# Nanobody variants against bacterial small ribosomal subunit protein uS17

Target, uS17: MAEAIKRRKAKKTGVVTSDKMNKSVVVRVVRTVKHKVYKRYVRRSTTFMAHDETNQCRIGDTVEIIESRPLSARKRWRVYRVVRKAGGAAAQSSGGLSSTGTRSNLP

Starting binder, numbered sequentially: EVQLVESGGGLVQPGRSLTLSCAASGSISDVYVMGWYRQAPGKQRELVAAIVDGNLGYADSVKGRFTISRDNAKNSIYLQMNSLRPEDTALYYCARKDIDVPGKMYWGQGTQVTVSS

Computed backbone of the complex, before any changes:
């Protein structure tokens, strides 16, 4: 049952570009599309408003959003998980090793 | 490839102000997250301030004291740091994060800010 529910809902990954609203964030999602005239790939972006129940998202975080029942006329998405905090990857990988474990492991 | 060059660091007394500048060789338009990070000795690098799509974000520890701004004509971002405290002592980095996933980060070399008597 849980698997069927997941298959019905779309997910998108993007970057938080606004966190000023209570329990709401704006997420910009970039996608690559084939240009019909030039027959080459170009990048396009779209912004989505998503519900952030815990106010955990900050500008610059990489997040995954999932389609939900309309929470308002414009809010049809919610934050599913935070993929990467804005300050995370570079600080954690400063040990140069990136391939290391998940805690202070960094090599 | 994008290059970021920070300047404006130095030694200052507590309570004073500094302005950091970051000049970029590539676009810093609204579609990128531009930011200032800092790393104090023995600590992890942390986000201080960020700007994207005209929206500003700040770490709680600097809110009300620091201001990030952008000058598109000079292709630069700035960090105005007021009411400096010894705990603001750190190496400050300018960074650009691309919005596409995984979101490549570009970093400057860093500029040292030291706040002490």
């Amino acid at each position: 049952m849980a698997e069927a529910i997941k298959r019905r809902k779309a997910k998108k990954t993007g970057v938080v570009t606004s966190d000023k609203m209570n329990k709401s964030v704006v997420v910009r999602v970039v996608r690559t599309v084939k240009h019909k005239v030039y027959k080459r790939y170009v990048r396009r972006s779209t912004t989505f408003m998503a519900h952030d129940e815990t106010n955990q998202c900050r500008i610059g975080d990489t997040v995954e959003i999932i389609e939900s029942r309309p929470l308002s006329a414009r809010k049809r998405w919610r934050v599913y998980r935070v993929v990467r905090k804005a300050g995370g990857a570079a600080a954690q990988s400063s040990g140069g090793l990136s391939s290391t474990g998940t805690r202070s492991n960094l090599p | 490839e994008v290059q970021l060059v920070e300047s404006g660091g130095g030694l200052v007394q507590p309570g004073r102000s500094l302005t950091l500048s970051c000049a970029a060789s590539g676009s810093i338009s609204d579609v990128y997250v531009m930011g200032w990070y800092r790393q104090a000795p023995g600590k992890q690098r942390e986000l201080v301030a960020a700007i994207v799509d005209g929206n500003l974000g700040y770490a709680d520890s600097v809110k009300g004291r620091f201001t990030i701004s952008r000058d598109n004509a000079k292709n630069s971002i700035y960090l105005q740091m007021n009411s400096l405290r010894p705990e603001d002592t750190a190496l400050y980095y300018c960074a650009r994060k691309d919005i596409d996933v995984p979101g490549k980060m570009y970093w400057g070399q860093g500029t040292q800010v030291t706040v002490s008597s």

All structures and binding effects are computed predictions, not measurements.

## Trial 1: Lys97→Val

In the starting binder, the first parent, CDR3 residue Lys97 hydrogen-bonds to target Thr62 and the Gly60 backbone. With Lys97→Val, predicted affinity falls far below the parent's. No reliable binding mode emerges, probably because valine is short and its side chain cannot donate hydrogen bonds.

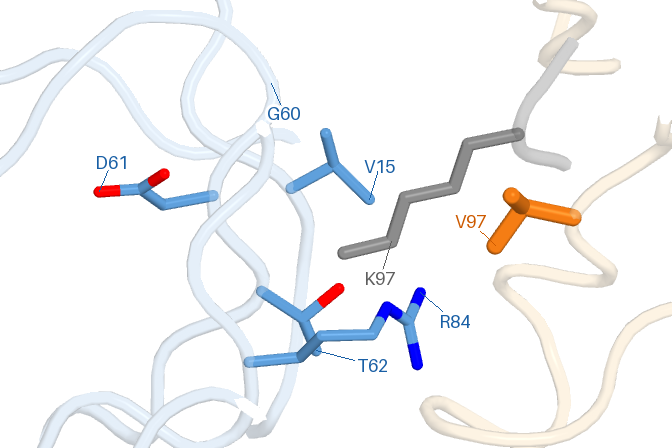
Lys97→Val, with the old side chain gray, the new one orange, and target residues, including Gly60 and Thr62, blue. Throughout, dashed lines are the polar contacts of just the one model drawn; the discussion ignores those that don't recur across predictions.

## Trial 2: Val52→Leu and Asp53→Asn

In CDR2, Val52 rests against target Thr17, and Asp53 forms a salt bridge with target Arg28. Engineered into the parent, these substitutions greatly loosen predicted binding. The complex becomes uncertain; added bulk, lost charge or both may be responsible.

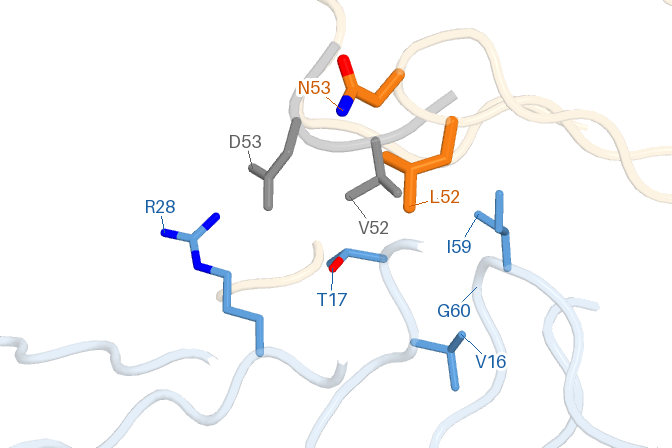
Val52→Leu and Asp53→Asn with target Thr17 and Arg28.

## Trial 3: Ile99→Val and Asp100→Pro

In CDR3, Ile99 contacts target Val15, Arg28 and Val30, while Asp100 pairs with target Arg43. The variant is predicted to be a much weaker binder and has no dependable placement. Valine offers less nonpolar surface, and proline removes a charge and constrains the loop; either could matter.

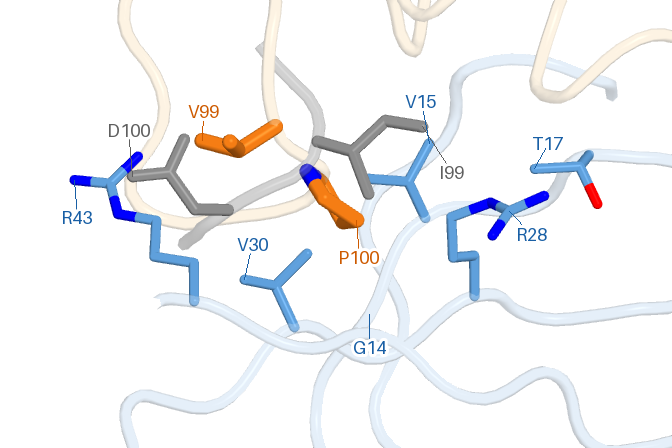
Ile99→Val and Asp100→Pro laid onto the parent's pose, with target Val15, Val30 and Arg43.

## Trial 4: Asp53→Glu and Gly57→Trp

Binder Asp53 pairs with target Arg28, and binder Gly57 grazes target Ile59. The predicted effect on binding is negative, and the docking is uncertain. Glutamate keeps the charge, so its extra length or the bulk of tryptophan may be the obstacle.

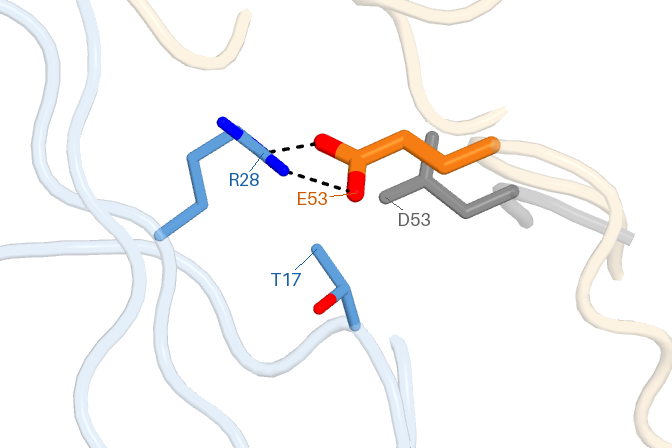
Asp53→Glu with target Thr17 and Arg28.

## Trial 5: Asn55→Ala

CDR2 residue Asn55 hydrogen-bonds to the backbone of target Thr17. Alanine sharply weakens predicted affinity. No convincing complex remains, suggesting that this polar contact helps anchor CDR2.

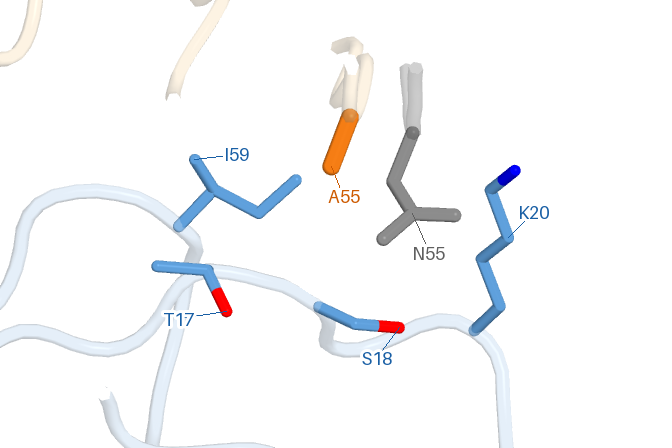
Asn55→Ala with target Thr17 and Ser18.

## Trial 6: Val52→Ala

Binder Val52 lies against target Thr17. With alanine, predicted affinity increases, and this variant becomes the parent. Ala52 keeps the contact as the binder shifts, bringing its Ala50 against target Ile59 and letting its Asp53 hydrogen-bond to target Thr17. The smaller side chain probably lets CDR2 sit more snugly on this target strand.

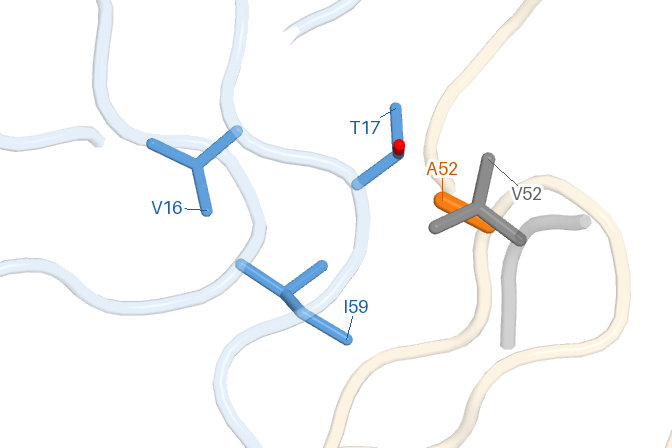
Val52→Ala with target Thr17 and Ile59.

## Trial 7: Val31→Asp

CDR1 residue Val31 contacts target Arg28. Introducing aspartate roughly preserves predicted binding, and the parent is retained. Binder Asp31 forms a salt bridge with that arginine, a gain perhaps offset by the cost of stripping water from the charges.

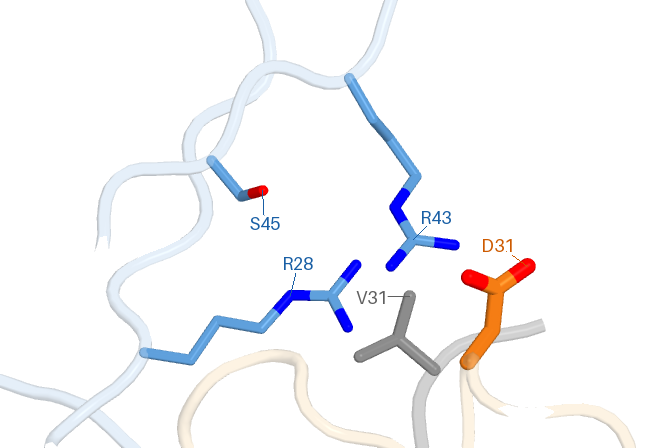
Val31→Asp with target Arg28 and Arg43.

## Trial 8: Asp53→Ser and Asp100→Trp

Binder Asp53 engages target Thr17 and Arg28; binder Asp100 touches target Val30 and hydrogen-bonds through its backbone to target Arg43. The variant is a weaker binder in the prediction. In the repositioned binder, Trp100 lies against target Val30, Arg43 and Ser45, but Ser53 only brushes target Arg28. The new packing may not repay the lost polar contacts.

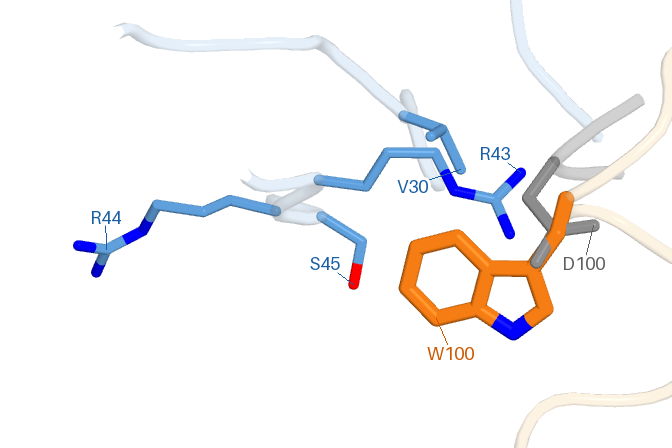
Asp100→Trp with target Val30, Arg43 and Ser45.

## Trial 9: Gly57→Leu and Lys97→Asn

Binder Gly57 skims target Asp19 and Ile59, while binder Lys97 contacts target Val15 and hydrogen-bonds to target Thr62. The computed outlook is strongly negative, with no well-defined complex. Asparagine may be too short to replace lysine, or leucine may crowd the interface edge.

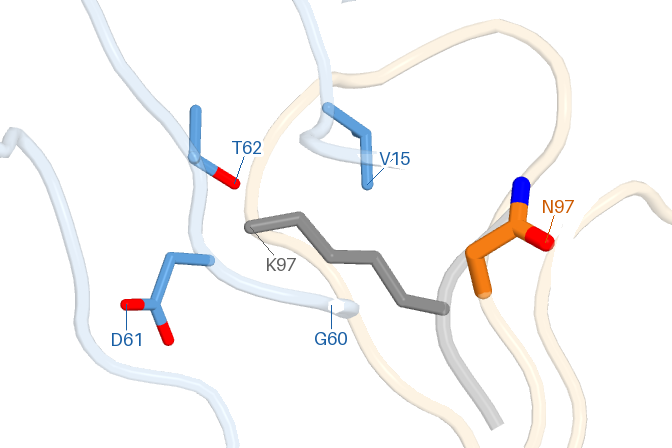
Lys97→Asn with target Val15 and Thr62.

## Trial 10: Ala52→Gly

Binder Ala52 sits against target Thr17. Glycine severely weakens predicted affinity and leaves the binder's placement unresolved. Removing the methyl group probably sacrifices packing and makes CDR2 more flexible, so the benefit of shrinking this residue stops at alanine.

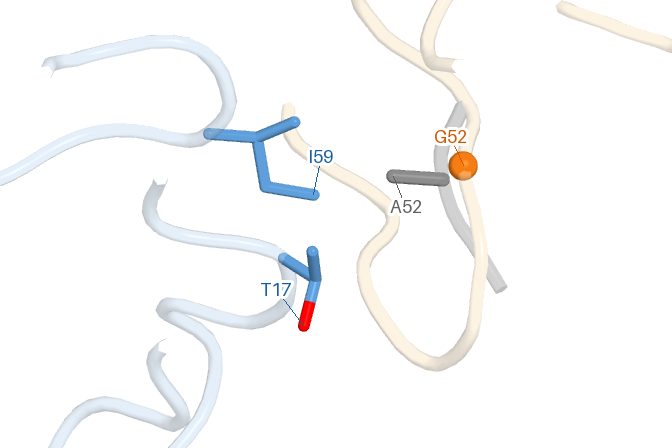
Ala52→Gly laid onto the parent's pose, with target Thr17 and Ile59.

## Trial 11: Asn55→Gly and Ile99→Phe

Binder Asn55 engages the target's Thr17 backbone and Ser18; binder Ile99 meets target Val15 and Arg28. Predicted affinity drops far below the parent's, and no trustworthy arrangement appears. Glycine removes the hydrogen-bonding side chain, as alanine does in trial 5, so phenylalanine's own effect is unclear.

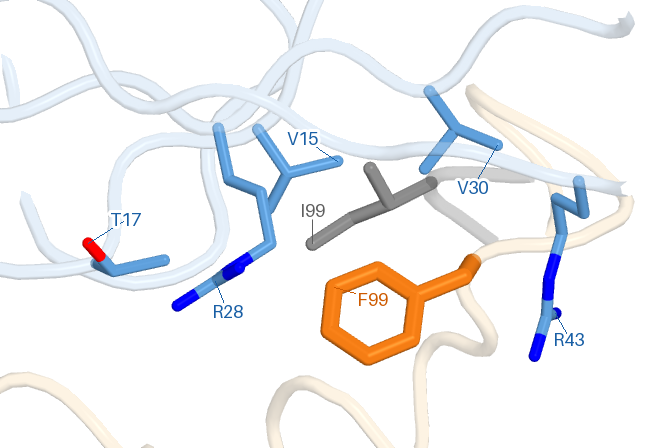
Ile99→Phe with target Val15 and Arg28.

## Trial 12: Asp53→Tyr and Lys97→Tyr

Binder Asp53 bonds with target Thr17 and Arg28, and binder Lys97 with target Thr62. Placed in the parent, the tyrosines greatly loosen modelled binding. The binding mode is undetermined, plausibly because bulky neutral rings cannot stand in for these charged groups.

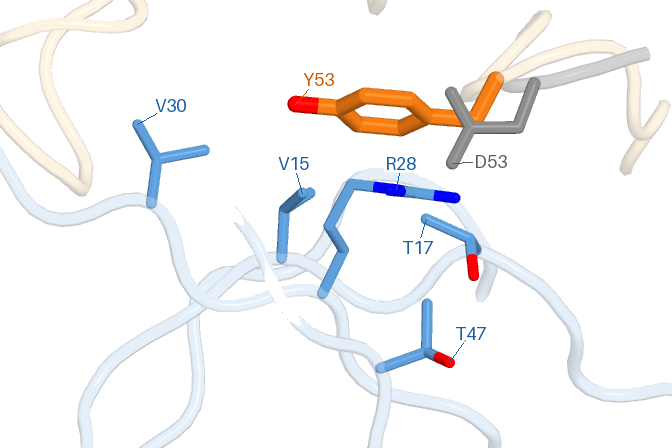
Asp53→Tyr with target Thr17 and Arg28.

## Trial 13: Val31→Asp and Lys97→Arg

Binder Val31 touches target Arg28, and binder Lys97 reaches target Val15 and Thr62. The variant is predicted to be a stronger binder and becomes the parent.

Binder Asp31 forms a salt bridge with target Arg43. Binder Arg97 keeps lysine's contacts and adds a hydrogen bond to the target Gly60 backbone, despite the like charge of target Arg84 nearby. The backbones of binder Pro102 and Gly103 now bond to that arginine, and binder Val101 meets target Thr62. Binder Val33 leaves target Gly60, and binder Asp53 loses its hydrogen bond to target Thr17.

Because Val31→Asp alone is about neutral, arginine's broader hydrogen-bonding group probably drives the gain, although the substitutions may cooperate.

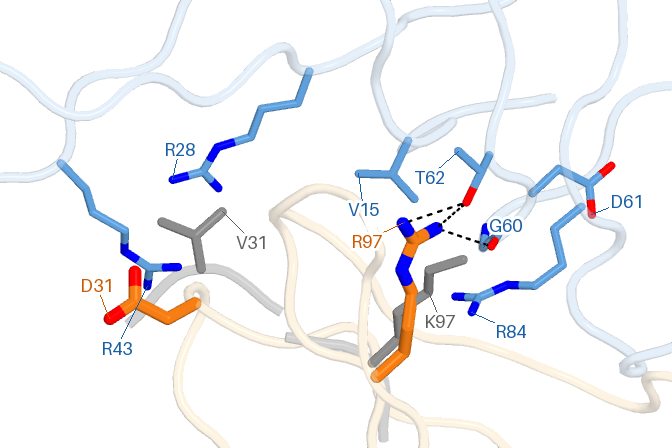
Val31→Asp and Lys97→Arg with target Arg43, Gly60, Thr62 and Arg84.

## Trial 14: Asn55→Leu and Ile99→Glu

Binder Asn55 bonds to the target Thr17 backbone, and binder Ile99 rests on target Val15 and Arg28. The predicted effect is strongly unfavorable, with no credible docking. Leucine's side chain cannot hydrogen-bond, and glutamate brings charge to a nonpolar contact; either may suffice.

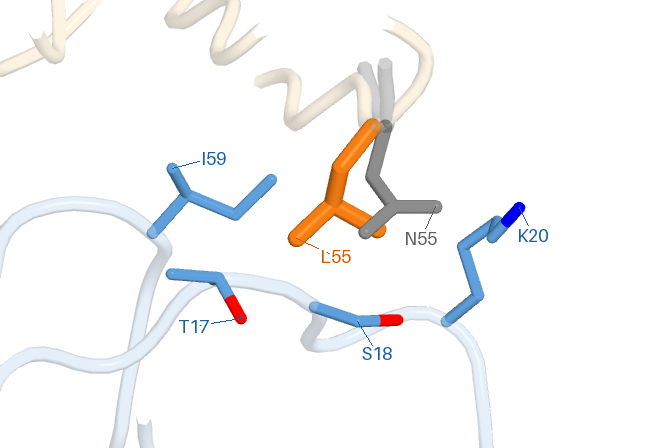
Asn55→Leu laid onto the parent's pose, with target Thr17 and Ser18.

## Trial 15: Pro102→Asn and Met105→Gly

In CDR3, the Pro102 backbone bonds to target Arg84, while Met105 lightly touches target Arg84 and Ala86. The pair improves predicted affinity and is carried forward.

In the binder, Asn102 makes no persistent contact, and Gly105 only skims target Leu106 and Pro107. However, the binder shifts, gathering its Tyr37, Ala95 and Arg97 around target Pro107 while giving up some contact with target Val15, Ser18 and Arg84. Removing methionine may make room for this target loop, and replacing proline may relax CDR3, but neither effect is isolated.

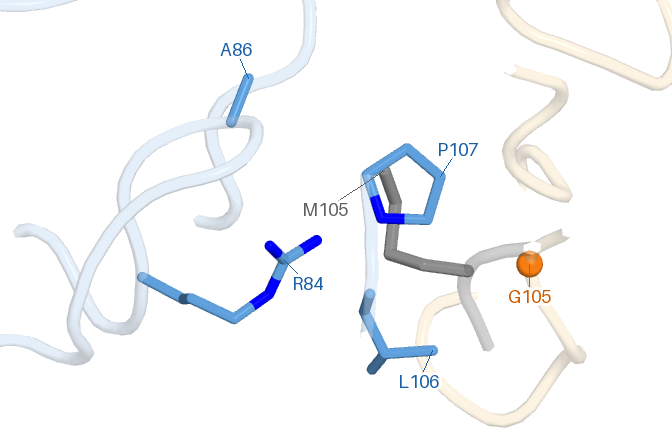
Met105→Gly with target Arg84, Ala86, Leu106 and Pro107.

## Trial 16: Asp98→Glu

CDR3 residue Asp98 forms a salt bridge with target Arg43. With glutamate, predicted affinity roughly matches that of the parent, which is retained. Binder Glu98 scarcely reaches the arginine, but binder Asp100 takes over the salt bridge, which probably compensates.

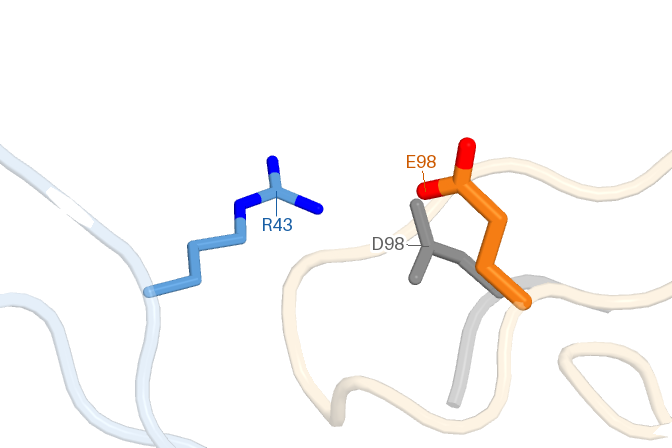
Asp98→Glu with target Arg43.

## Trial 17: Ile99→Arg and Gly105→Pro

Binder Ile99 contacts target Val15 and Arg28, and binder Gly105 grazes target Leu106 and Pro107. Together, the substitutions greatly loosen predicted binding. The binder moves, losing its packing around target Pro107, and its Arg99 lies against target Arg28 without holding target Val15. Charge repulsion and a stiffened loop are both plausible causes.

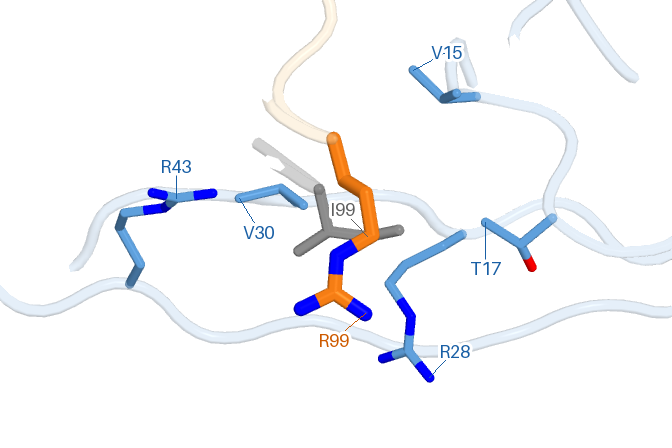
Ile99→Arg with target Val15 and Arg28.

## Trial 18: Ala52→Val and Asn55→Ser

Binder Ala52 touches target Thr17, whose backbone bonds to binder Asn55. The variant is expected to be a weaker binder. In a shifted pose, binder Ser55 keeps that bond and binder Val52 contacts target Thr17 and Ile59. These contacts do not explain the loss, though trial 6 suggests that valine fits less well.

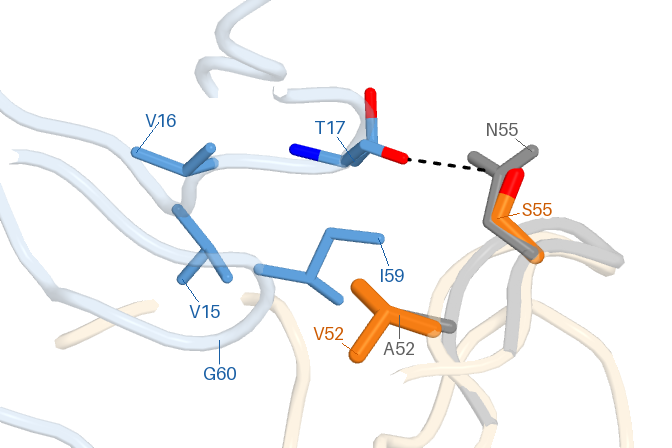
Ala52→Val and Asn55→Ser, with the parent laid onto the new pose beside target Thr17 and Ile59.

## Trial 19: Ile99→Asp

Binder Ile99 leans on target Val15 and Arg28. The computed outlook for aspartate is strongly negative, and no reliable complex emerges. Despite the neighboring arginine, this site appears to need nonpolar surface more than an opposite charge.

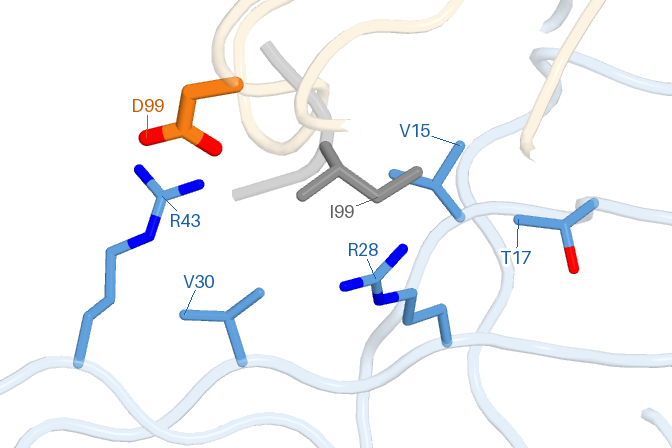
Ile99→Asp laid onto the parent's pose, with target Val15 and Arg28.

## The best design and what the predictions favor

The trial 15 variant ranks best and is predicted to bind far better than the starting binder. It carries Val31→Asp, Val52→Ala, Lys97→Arg, Pro102→Asn and Met105→Gly.

Final binder: EVQLVESGGGLVQPGRSLTLSCAASGSISDDYVMGWYRQAPGKQRELVAAIADGNLGYADSVKGRFTISRDNAKNSIYLQMNSLRPEDTALYYCARRDIDVNGKGYWGQGTQVTVSS

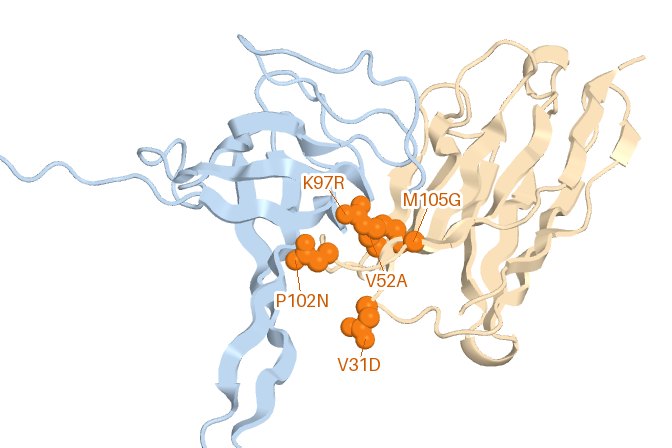
The final complex, with the target pale blue, the binder pale orange, and side chains that differ from the start as orange spheres.

In CDR2, the predictions favor a close fit to target Thr17: alanine at 52, a hydrogen-bonding asparagine at 55, and aspartate at 53, which also pairs with target Arg28.

In CDR3, they favor a long hydrogen-bond donor at 97, preferably arginine, for target Gly60 and Thr62, and nonpolar isoleucine at 99 against target Val15 and Arg28. An acidic residue at 98 or 100 pairs with target Arg43, and binder Val101 covers target Thr13, Gly14 and Thr62. Binder Asn102 and Gly105 are favored together, in a pose where framework Tyr37 and Trp107 meet target Pro107.

The predictions argue against glycine or valine at binder position 52, alanine at 55, a short nonpolar residue at 97 and charge at 99. Replacing binder Asp53 also appears unfavorable, although it is tested only alongside other substitutions.